# Substitutions in a nanobody modelled against Ribonuclease H

A valine in a surface loop of Ribonuclease H from Bacillaceae lay at the centre of the site studied here, where the binding loops of a nanobody (VHH) converged. All structures and effects on binding described below were computed, and none was measured.

Target sequence: MLEVYVDGAASGNPGPSGAGVVIKNKQQFISHQFYLGVLSNHEAEIFAVIKALEICKKEFPHEILSIRSDSKLVVDMIEKEHTKNSVFQPLLKQILTDMQAFPHCFIKWIPDNQNKNADKLAREIILLHKDKLT

Starting nanobody: QGQLVESGGGLVQPGGSLRLSCADAGDSFRTAPMAWYRQAPGKERELVARIYAIGFIDYADFVKGRFTISRDNAKSTLYLQMNSLKPEDTAMYYCAREEVDPGADVNDYWGQGTRVTVSA

Here is the predicted structure of the unmutated complex.
């Protein structure tokens, strides 16, 4: 089973956004970060899950995944397999489809203080992108 | 808030092609999802395609590869390339900017529409 920590961060709402992904078990500790462009906070959190699933489909297609997010909105919509938000509906459909590619894949809510590594990665890529533009 | 202005509609024969354009004078063109909707006479407005700021794209099932949504951020312009047009594609086509607020509600901004007519 892989533990997959995800976090989306935005500098403003909307603002420059990044995703952090930490994939770990007893033998592995793998970090990824993605500049997402300028997004709302909620979109950044949702796309962080999408990016994490893309990585895991390519690198760990036969693993059991435990995805961890500190966003109640993201966890709730994935667990319920439903959202009223028309912008989120196609993103949720993509997430549910990608989760089916694994033997077992589930999501768990975690508090912010248990997601510090993913948060740092998400914020870091925003800053790195700013430095690149100056 | 900007004004959304659609163009490129017209009369075309079945199997023909049209390219719709949507100019957006708003500051948030690059940051919000942009979409094309259509409304045929007597029917409800329906999504045709949506493009997200990150480049993720959602097409309605009825598109079946015939339409392509794209954006040009330098020109603040959204496009819909429509190929293999059918009589059932006859509708008013609307451009929308779909901003997500902090409460996770969508604030929609709409153009006036451009008419597409596909007839023998």
């Amino acid at each position: 089973m892989l533990e997959v920590y995800v976090d989306g961060a935005a500098s403003g709402n909307p603002g420059p956004s990044g995703a952090g992904v930490v994939i770990k078990n007893k033998q592995q500790f793998i970090s990824h970060q993605f500049y997402l462009g300028v997004l709302s906070n909620h979109e950044a959190e949702i796309f962080a899950v999408i990016k994490a699933l893309e990585i895991c489909k390519k690198e760990f297609p036969h693993e059991i995944l435990s995805i961890r997010s500190d966003s109640k909105l993201v966890v709730d919509m994935i667990e319920k397999e439903h959202t009223k938000n028309s912008v989120f509906q196609p993103l949720l459909k993509q997430i549910l489809t990608d989760m089916q590619a694994f033997p077992h894949c589930f999501i768990k809510w975690i508090p912010d203080n248990q997601n510090k590594n993913a948060d740092k990665l998400a914020r870091e890529i925003i800053l790195l992108h700013k430095d690149k533009l100056t | 808030q900007g004004q959304l202005v659609e163009s490129g509609g017209g009369l075309v024969q079945p199997g023909g092609s049209l390219r719709l354009s949507c100019a957006d004078a708003g500051d948030s063109f690059r940051t919000a999802p942009m979409a094309w909707y259509r409304q045929a006479p007597g029917k409800e407005r329906e999504l045709v395609a949506r493009i997200y700021a990150i480049g993720f794209i959602d097409y309605a099932d009825f598109v079946k590869g015939r339409f392509t949504i794209s954006r040009d951020n330098a020109k603040s312009t959204l496009y819909l390339q429509m190929n293999s047009l059918k009589p059932e594609d006859t509708a008013m086509y609307y451009c929308a900017r779909e901003e997500v607020d902090p409460g996770a509600d969508v604030n929609d901004y709409w153009g006036q529409g451009t008419r597409v007519t596909v007839s023998a």

Residues were numbered sequentially along each chain, without an antibody numbering scheme. In the starting model, that valine, target V87, was surrounded by binder P33 (CDR1), Y52 (CDR2), V100 and V106 (both CDR3). CDR2 also covered a hydrophobic patch at target F47 and L91, while CDR3 reached target H42, N85 and F88. Each step modified the best design so far and was compared with it, and substitutions were kept only where stated.

Step 1. T31S, in CDR1, was predicted to be advantageous and was kept. Threonine had rested against target V38. Serine held that contact and also reached target P14, while binder P33 gained a contact with target E43. Removing the methyl group while keeping the hydroxyl may have let the loop settle closer.

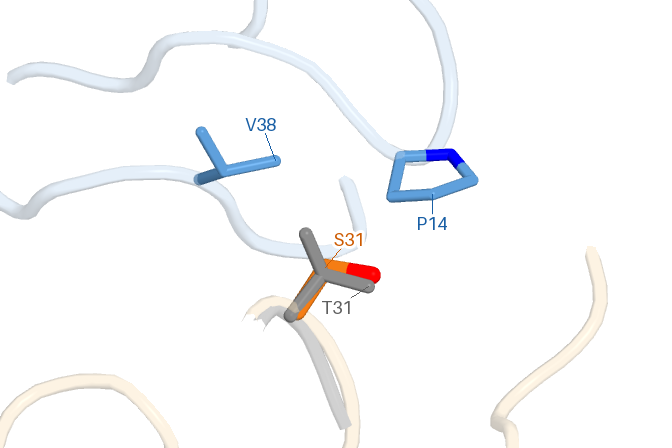
T31S beside target P14 and V38, with the old side chain in gray, the new one in orange and target residues in blue. Only one of the repeated predictions is pictured each time, with dashes for its possible hydrogen bonds; the text counts only contacts that most of the models share.

Step 2. I54Y, in CDR2, was predicted to be strongly damaging. Isoleucine had lain against target L36 and F47, whereas the tyrosine variant could not be placed reliably on the target. A longer, rigid side chain with a polar tip probably fitted this hydrophobic surface poorly.

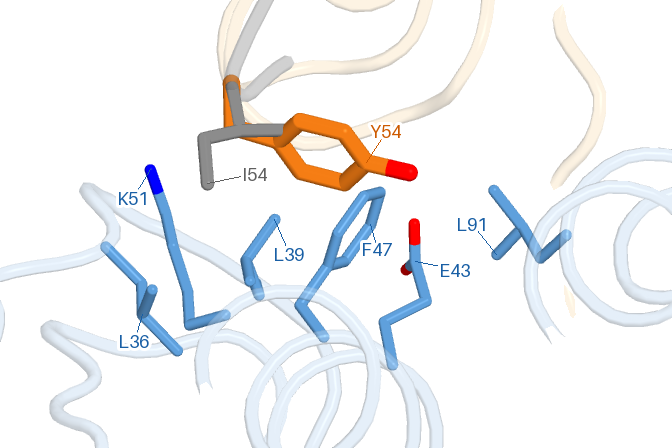
I54Y laid onto the earlier design's pose, with target L36, F47 and L91.

Step 3. For S31I+V106Y, the predicted effect was severely damaging. Binder S31 had touched target P14 and V38, and binder V106 had touched target V87, but the variant had no dependable binding geometry. Both substitutions added bulk at existing contacts, so either could have caused crowding.

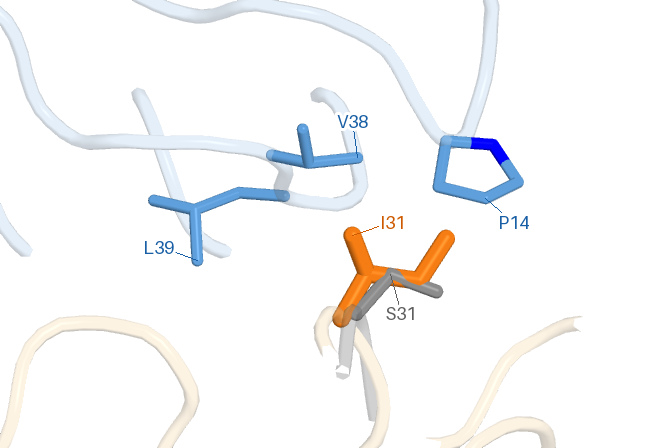
S31I laid onto the earlier design's pose, with target P14, V38 and L39.

Step 4. S31Y+P33A, both in CDR1, was predicted to be highly damaging. Serine had met target P14 and V38, and proline target E43 and V87; their replacements could not be located with confidence. The large ring at binder position 31, the loss of proline's rigidity, or both may have disturbed the loop.

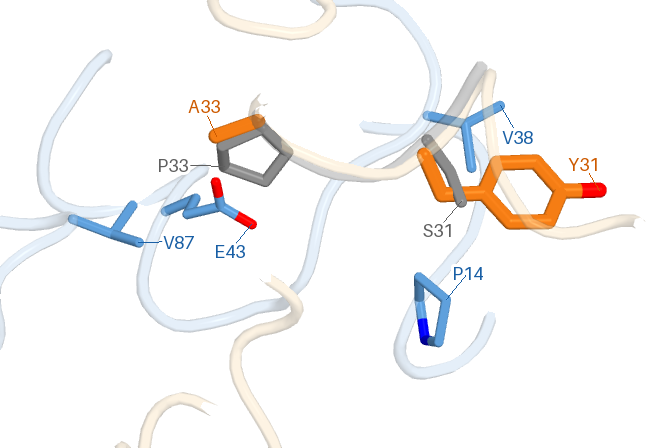
S31Y+P33A with target P14, V38, E43 and V87.

Step 5. On its own, P33F was predicted to be strongly damaging. The compact proline had fitted against target E43 and V87, and with phenylalanine the model gave no trustworthy complex. An aromatic ring was probably too large for this space, and it also removed proline's restraint on the CDR1 backbone.

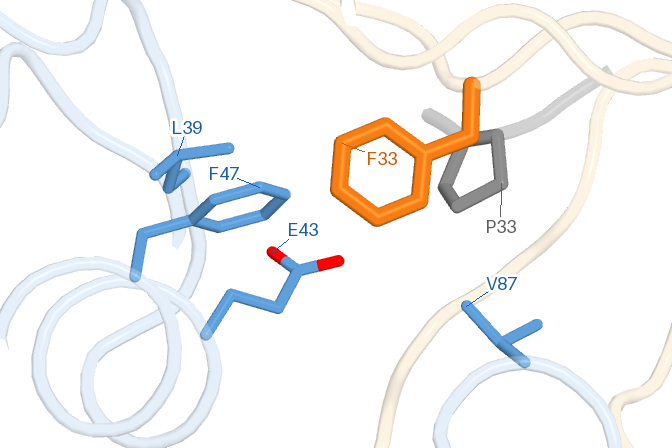
P33F with target L39, E43, F47 and V87.

Step 6. The CDR3 pair G103T+A104G was predicted to be severely damaging. Glycine had only grazed target H42, but alanine had sat against target H42 and F88 and made a backbone hydrogen bond to target N85. The variant's placement was uncertain. Shifting the flexible glycine along the loop and losing alanine's methyl group were both plausible causes.

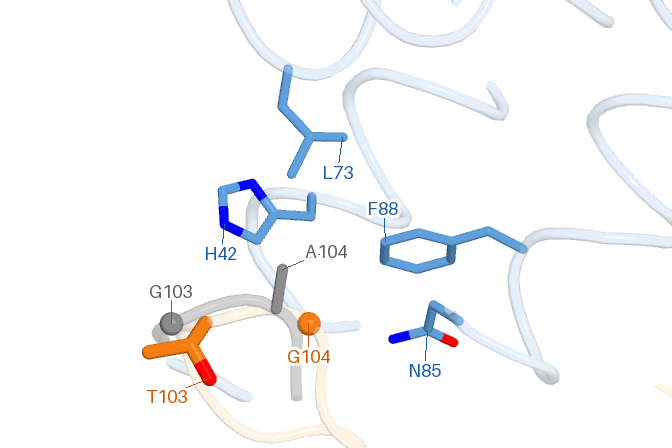
G103T+A104G with target H42, L73, N85 and F88.

Step 7. G103L alone was also predicted to be highly damaging. No reliable complex emerged, although glycine's marginal contact with target H42 offered little to lose. The contacts therefore did not explain the result, but CDR3 may have needed a backbone turn that glycine adopts more easily than other residues.

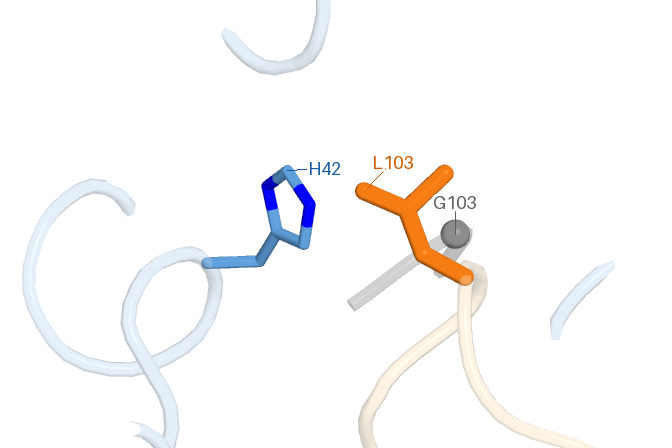
G103L beside target H42.

Step 8. In CDR2, A53W was predicted to be damaging. Alanine had lightly brushed target V38 and L39, and tryptophan instead leaned on target G37. Meanwhile, binder S31 lost target P14 and binder P33 lost target E43, undoing the contacts gained in step 1. Accommodating the large ring apparently displaced the neighbouring CDR1.

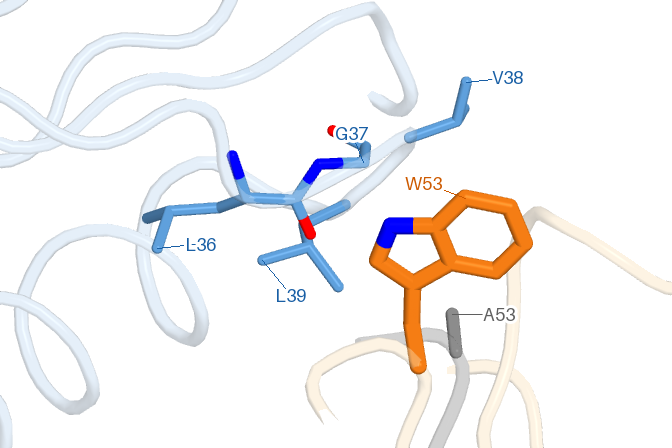
A53W with target L36, G37, V38 and L39.

Step 9. F56Y+A104H had a strongly damaging predicted effect. Binder F56 in CDR2 had covered target F47, L91 and Q94, and binder A104 had nestled against target H42 and F88. The new contacts could not be established. Burying a hydroxyl on a largely hydrophobic patch, or forcing histidine into alanine's space, could each have been responsible.

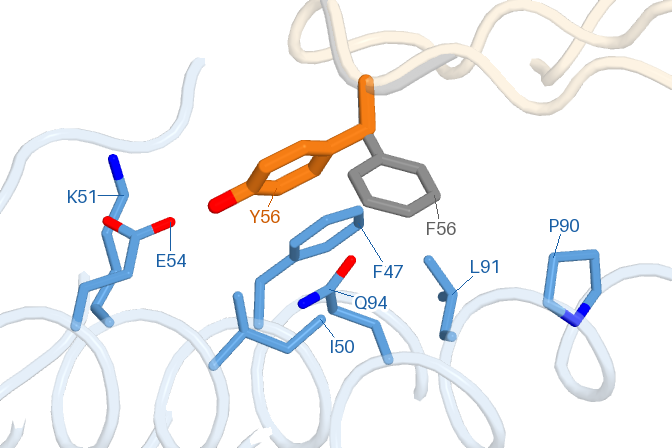
F56Y laid onto the earlier design's pose, with target F47, L91 and Q94.

Step 10. D58Y+D105E was predicted to be advantageous, and both substitutions joined T31S in the best design so far. In CDR2, tyrosine contacted target P90 as aspartate had; in CDR3, glutamate likewise only skimmed target N85. Aromatic rings stack well on proline, which suggested an explanation, but neither substitution was tested separately.

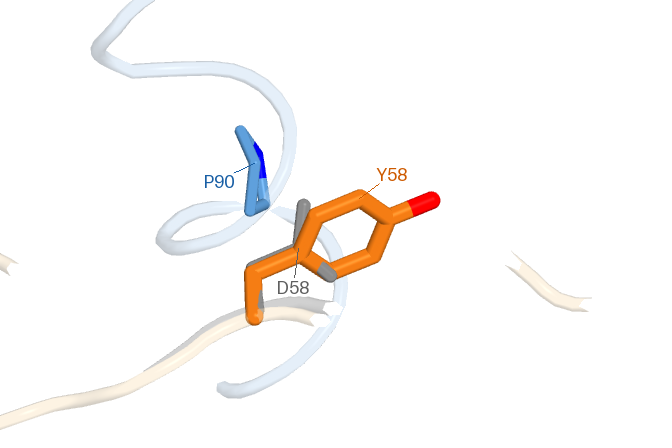
D58Y beside target P90.

Step 11. Y52V+V106M was predicted to be severely damaging. Tyrosine had pressed against target F47, V87 and L91 and hydrogen-bonded to the backbone of V87, a residue that binder V106 also touched. The variant lacked a well-defined position. Valine could supply neither tyrosine's reach nor its hydroxyl, although the longer methionine may also have contributed.

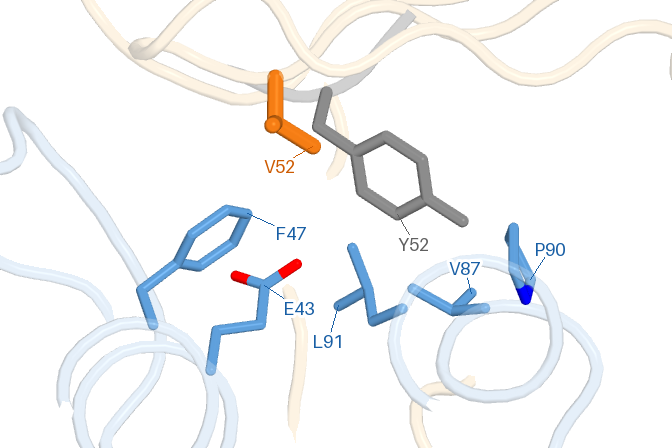
Y52V with target F47, V87 and L91.

Step 12. As a single substitution, Y52M was predicted to be highly damaging. The tyrosine's contacts with target F47, V87 and L91 gave way to an unresolved interface. Because methionine is itself sizeable and hydrophobic, the result suggested that this position depended on the flat ring, its hydrogen-bonding hydroxyl, or both.

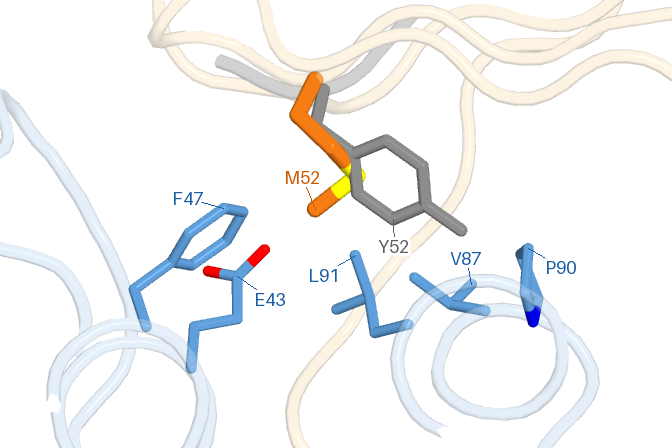
Y52M with target F47, V87 and L91.

Step 13. V106P, in CDR3, was predicted to be strongly damaging. Valine had made a hydrophobic contact with target V87, and the proline variant found no convincing fit. The two residues are similar in size, so proline's restricted backbone and missing amide hydrogen may have distorted the loop.

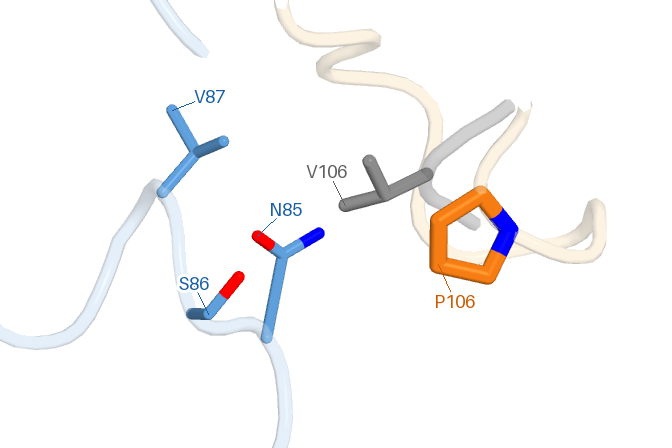
V106P with target N85, S86 and V87.

Step 14. With Y58M+V100Y, the predicted effect was again severely damaging. Binder Y58 had rested on target P90, and binder V100 against target V87 and F88; neither replacement could be positioned reliably. The pair removed a ring from one contact and added one at another, so lost stacking could not be distinguished from crowding.

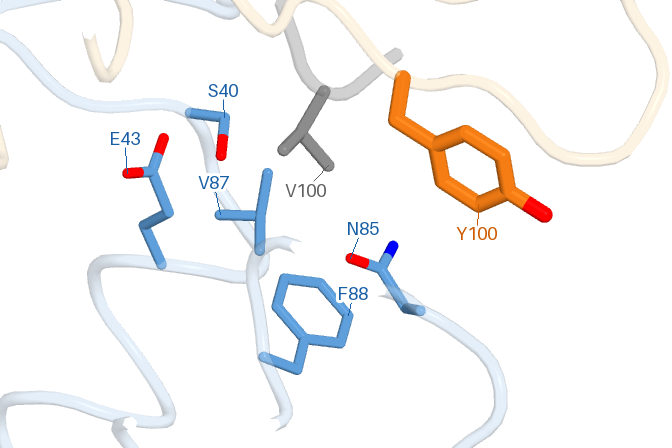
V100Y laid onto the earlier design's pose, with target E43, V87 and F88.

Step 15. S28G+D108E was predicted to be advantageous, and both substitutions were carried forward. Neither binder position 28 in CDR1 nor 108 in CDR3 touched the target consistently, before or after. The contacts did not account for the gain, although an indirect effect on loop shape was possible.

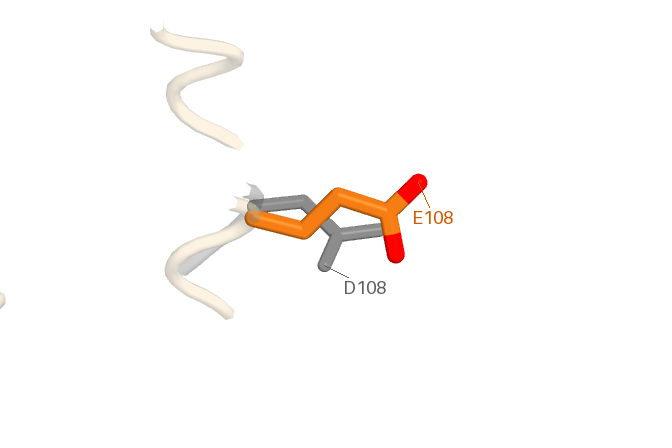
D108E, with no target residue close enough to be drawn.

Step 16. A53Y was predicted to be damaging. Tyrosine lay against target G37 and V38, where alanine had only brushed target V38 and L39, but binder V100 lost a contact it had by then made with target H42. As with tryptophan, a large ring here seemed to gain local contact at the expense of the fit elsewhere.

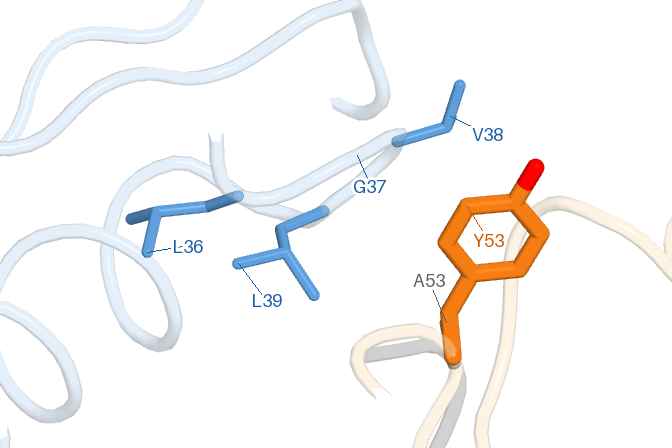
A53Y with target L36, G37, V38 and L39.

Step 17. The combination Y52N+G103S was predicted to be highly damaging, and it left the complex ill-defined. The short, polar asparagine was unlikely to replace tyrosine against target F47, V87 and L91. Serine also replaced the glycine near target H42, a position already sensitive in step 7, so either substitution could have mattered.

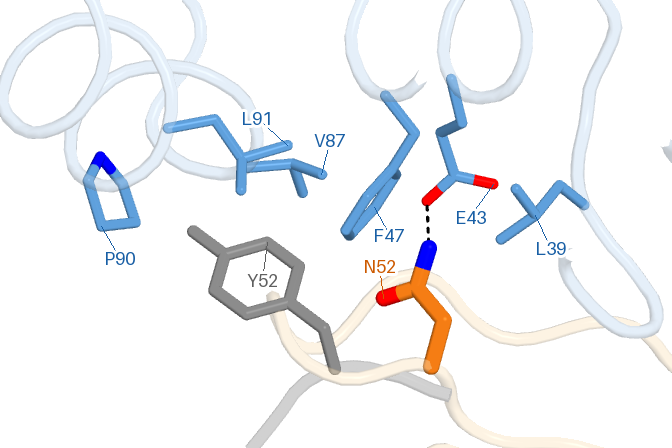
Y52N with target F47, V87 and L91.

Step 18. Y52L+I54L was predicted to be strongly damaging. The original CDR2 residues had together covered target L36, F47, V87 and L91, but the leucines yielded no credible arrangement. Hydrophobic character alone appeared insufficient, perhaps because the ring and its hydrogen bond were lost, or because the branching at binder position 54 changed.

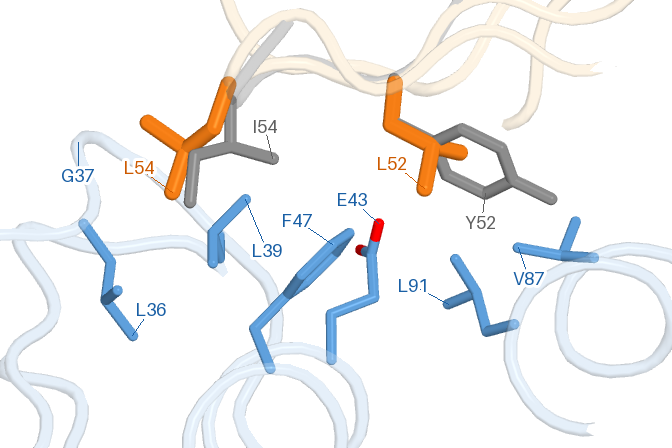
Y52L+I54L laid onto the earlier design's pose, with target L36, F47, V87 and L91.

The best design overall came from step 15 and carried S28G+T31S+D58Y+D105E+D108E. Its predicted binding was far better than that of the starting nanobody, and its interface was modelled with confidence.

Final nanobody: QGQLVESGGGLVQPGGSLRLSCADAGDGFRSAPMAWYRQAPGKERELVARIYAIGFIYYADFVKGRFTISRDNAKSTLYLQMNSLKPEDTAMYYCAREEVDPGAEVNEYWGQGTRVTVSA

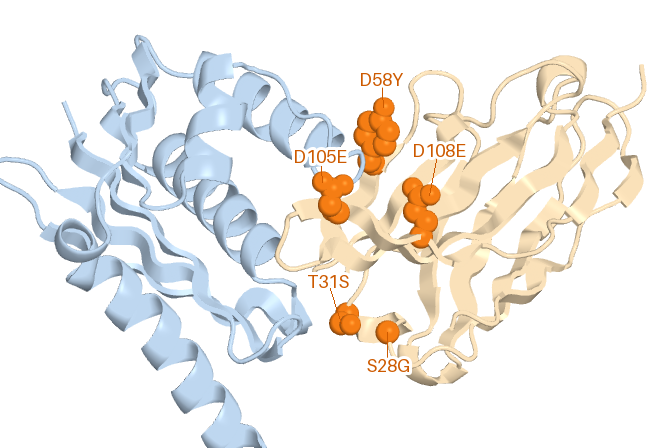
The whole final complex, with the target in pale blue, the binder in pale orange and side chains that differ from the start as orange spheres.

Taken together, the predictions favored a binder that closely enclosed target V87 and covered the adjoining F47 and L91. Binder Y52 linked these features through its aromatic ring and a hydrogen bond to the target backbone, supported by the hydrophobic I54 and F56. The compact binder residues P33, V100 and V106, along with E98, completed the enclosure. Hydrogen bonds ran from binder R50 to the backbone of target S86, and from the backbones of binder P102 and A104 to target H42 and N85, respectively. Single substitutions supported keeping binder P33, Y52, I54 and V106, whereas the evidence for F56, V100 and A104 came only from pairs.

Around this core, the predictions favored small binder residues: serine at 31, alanine at 53 and glycine at 103. Tyrosine at 58, facing target P90, was favored together with E105, as was G28 together with E108. They disfavored aromatic rings at binder positions 33, 53 and 54, leucine at 103, proline at 106, and every variant that gave up Y52.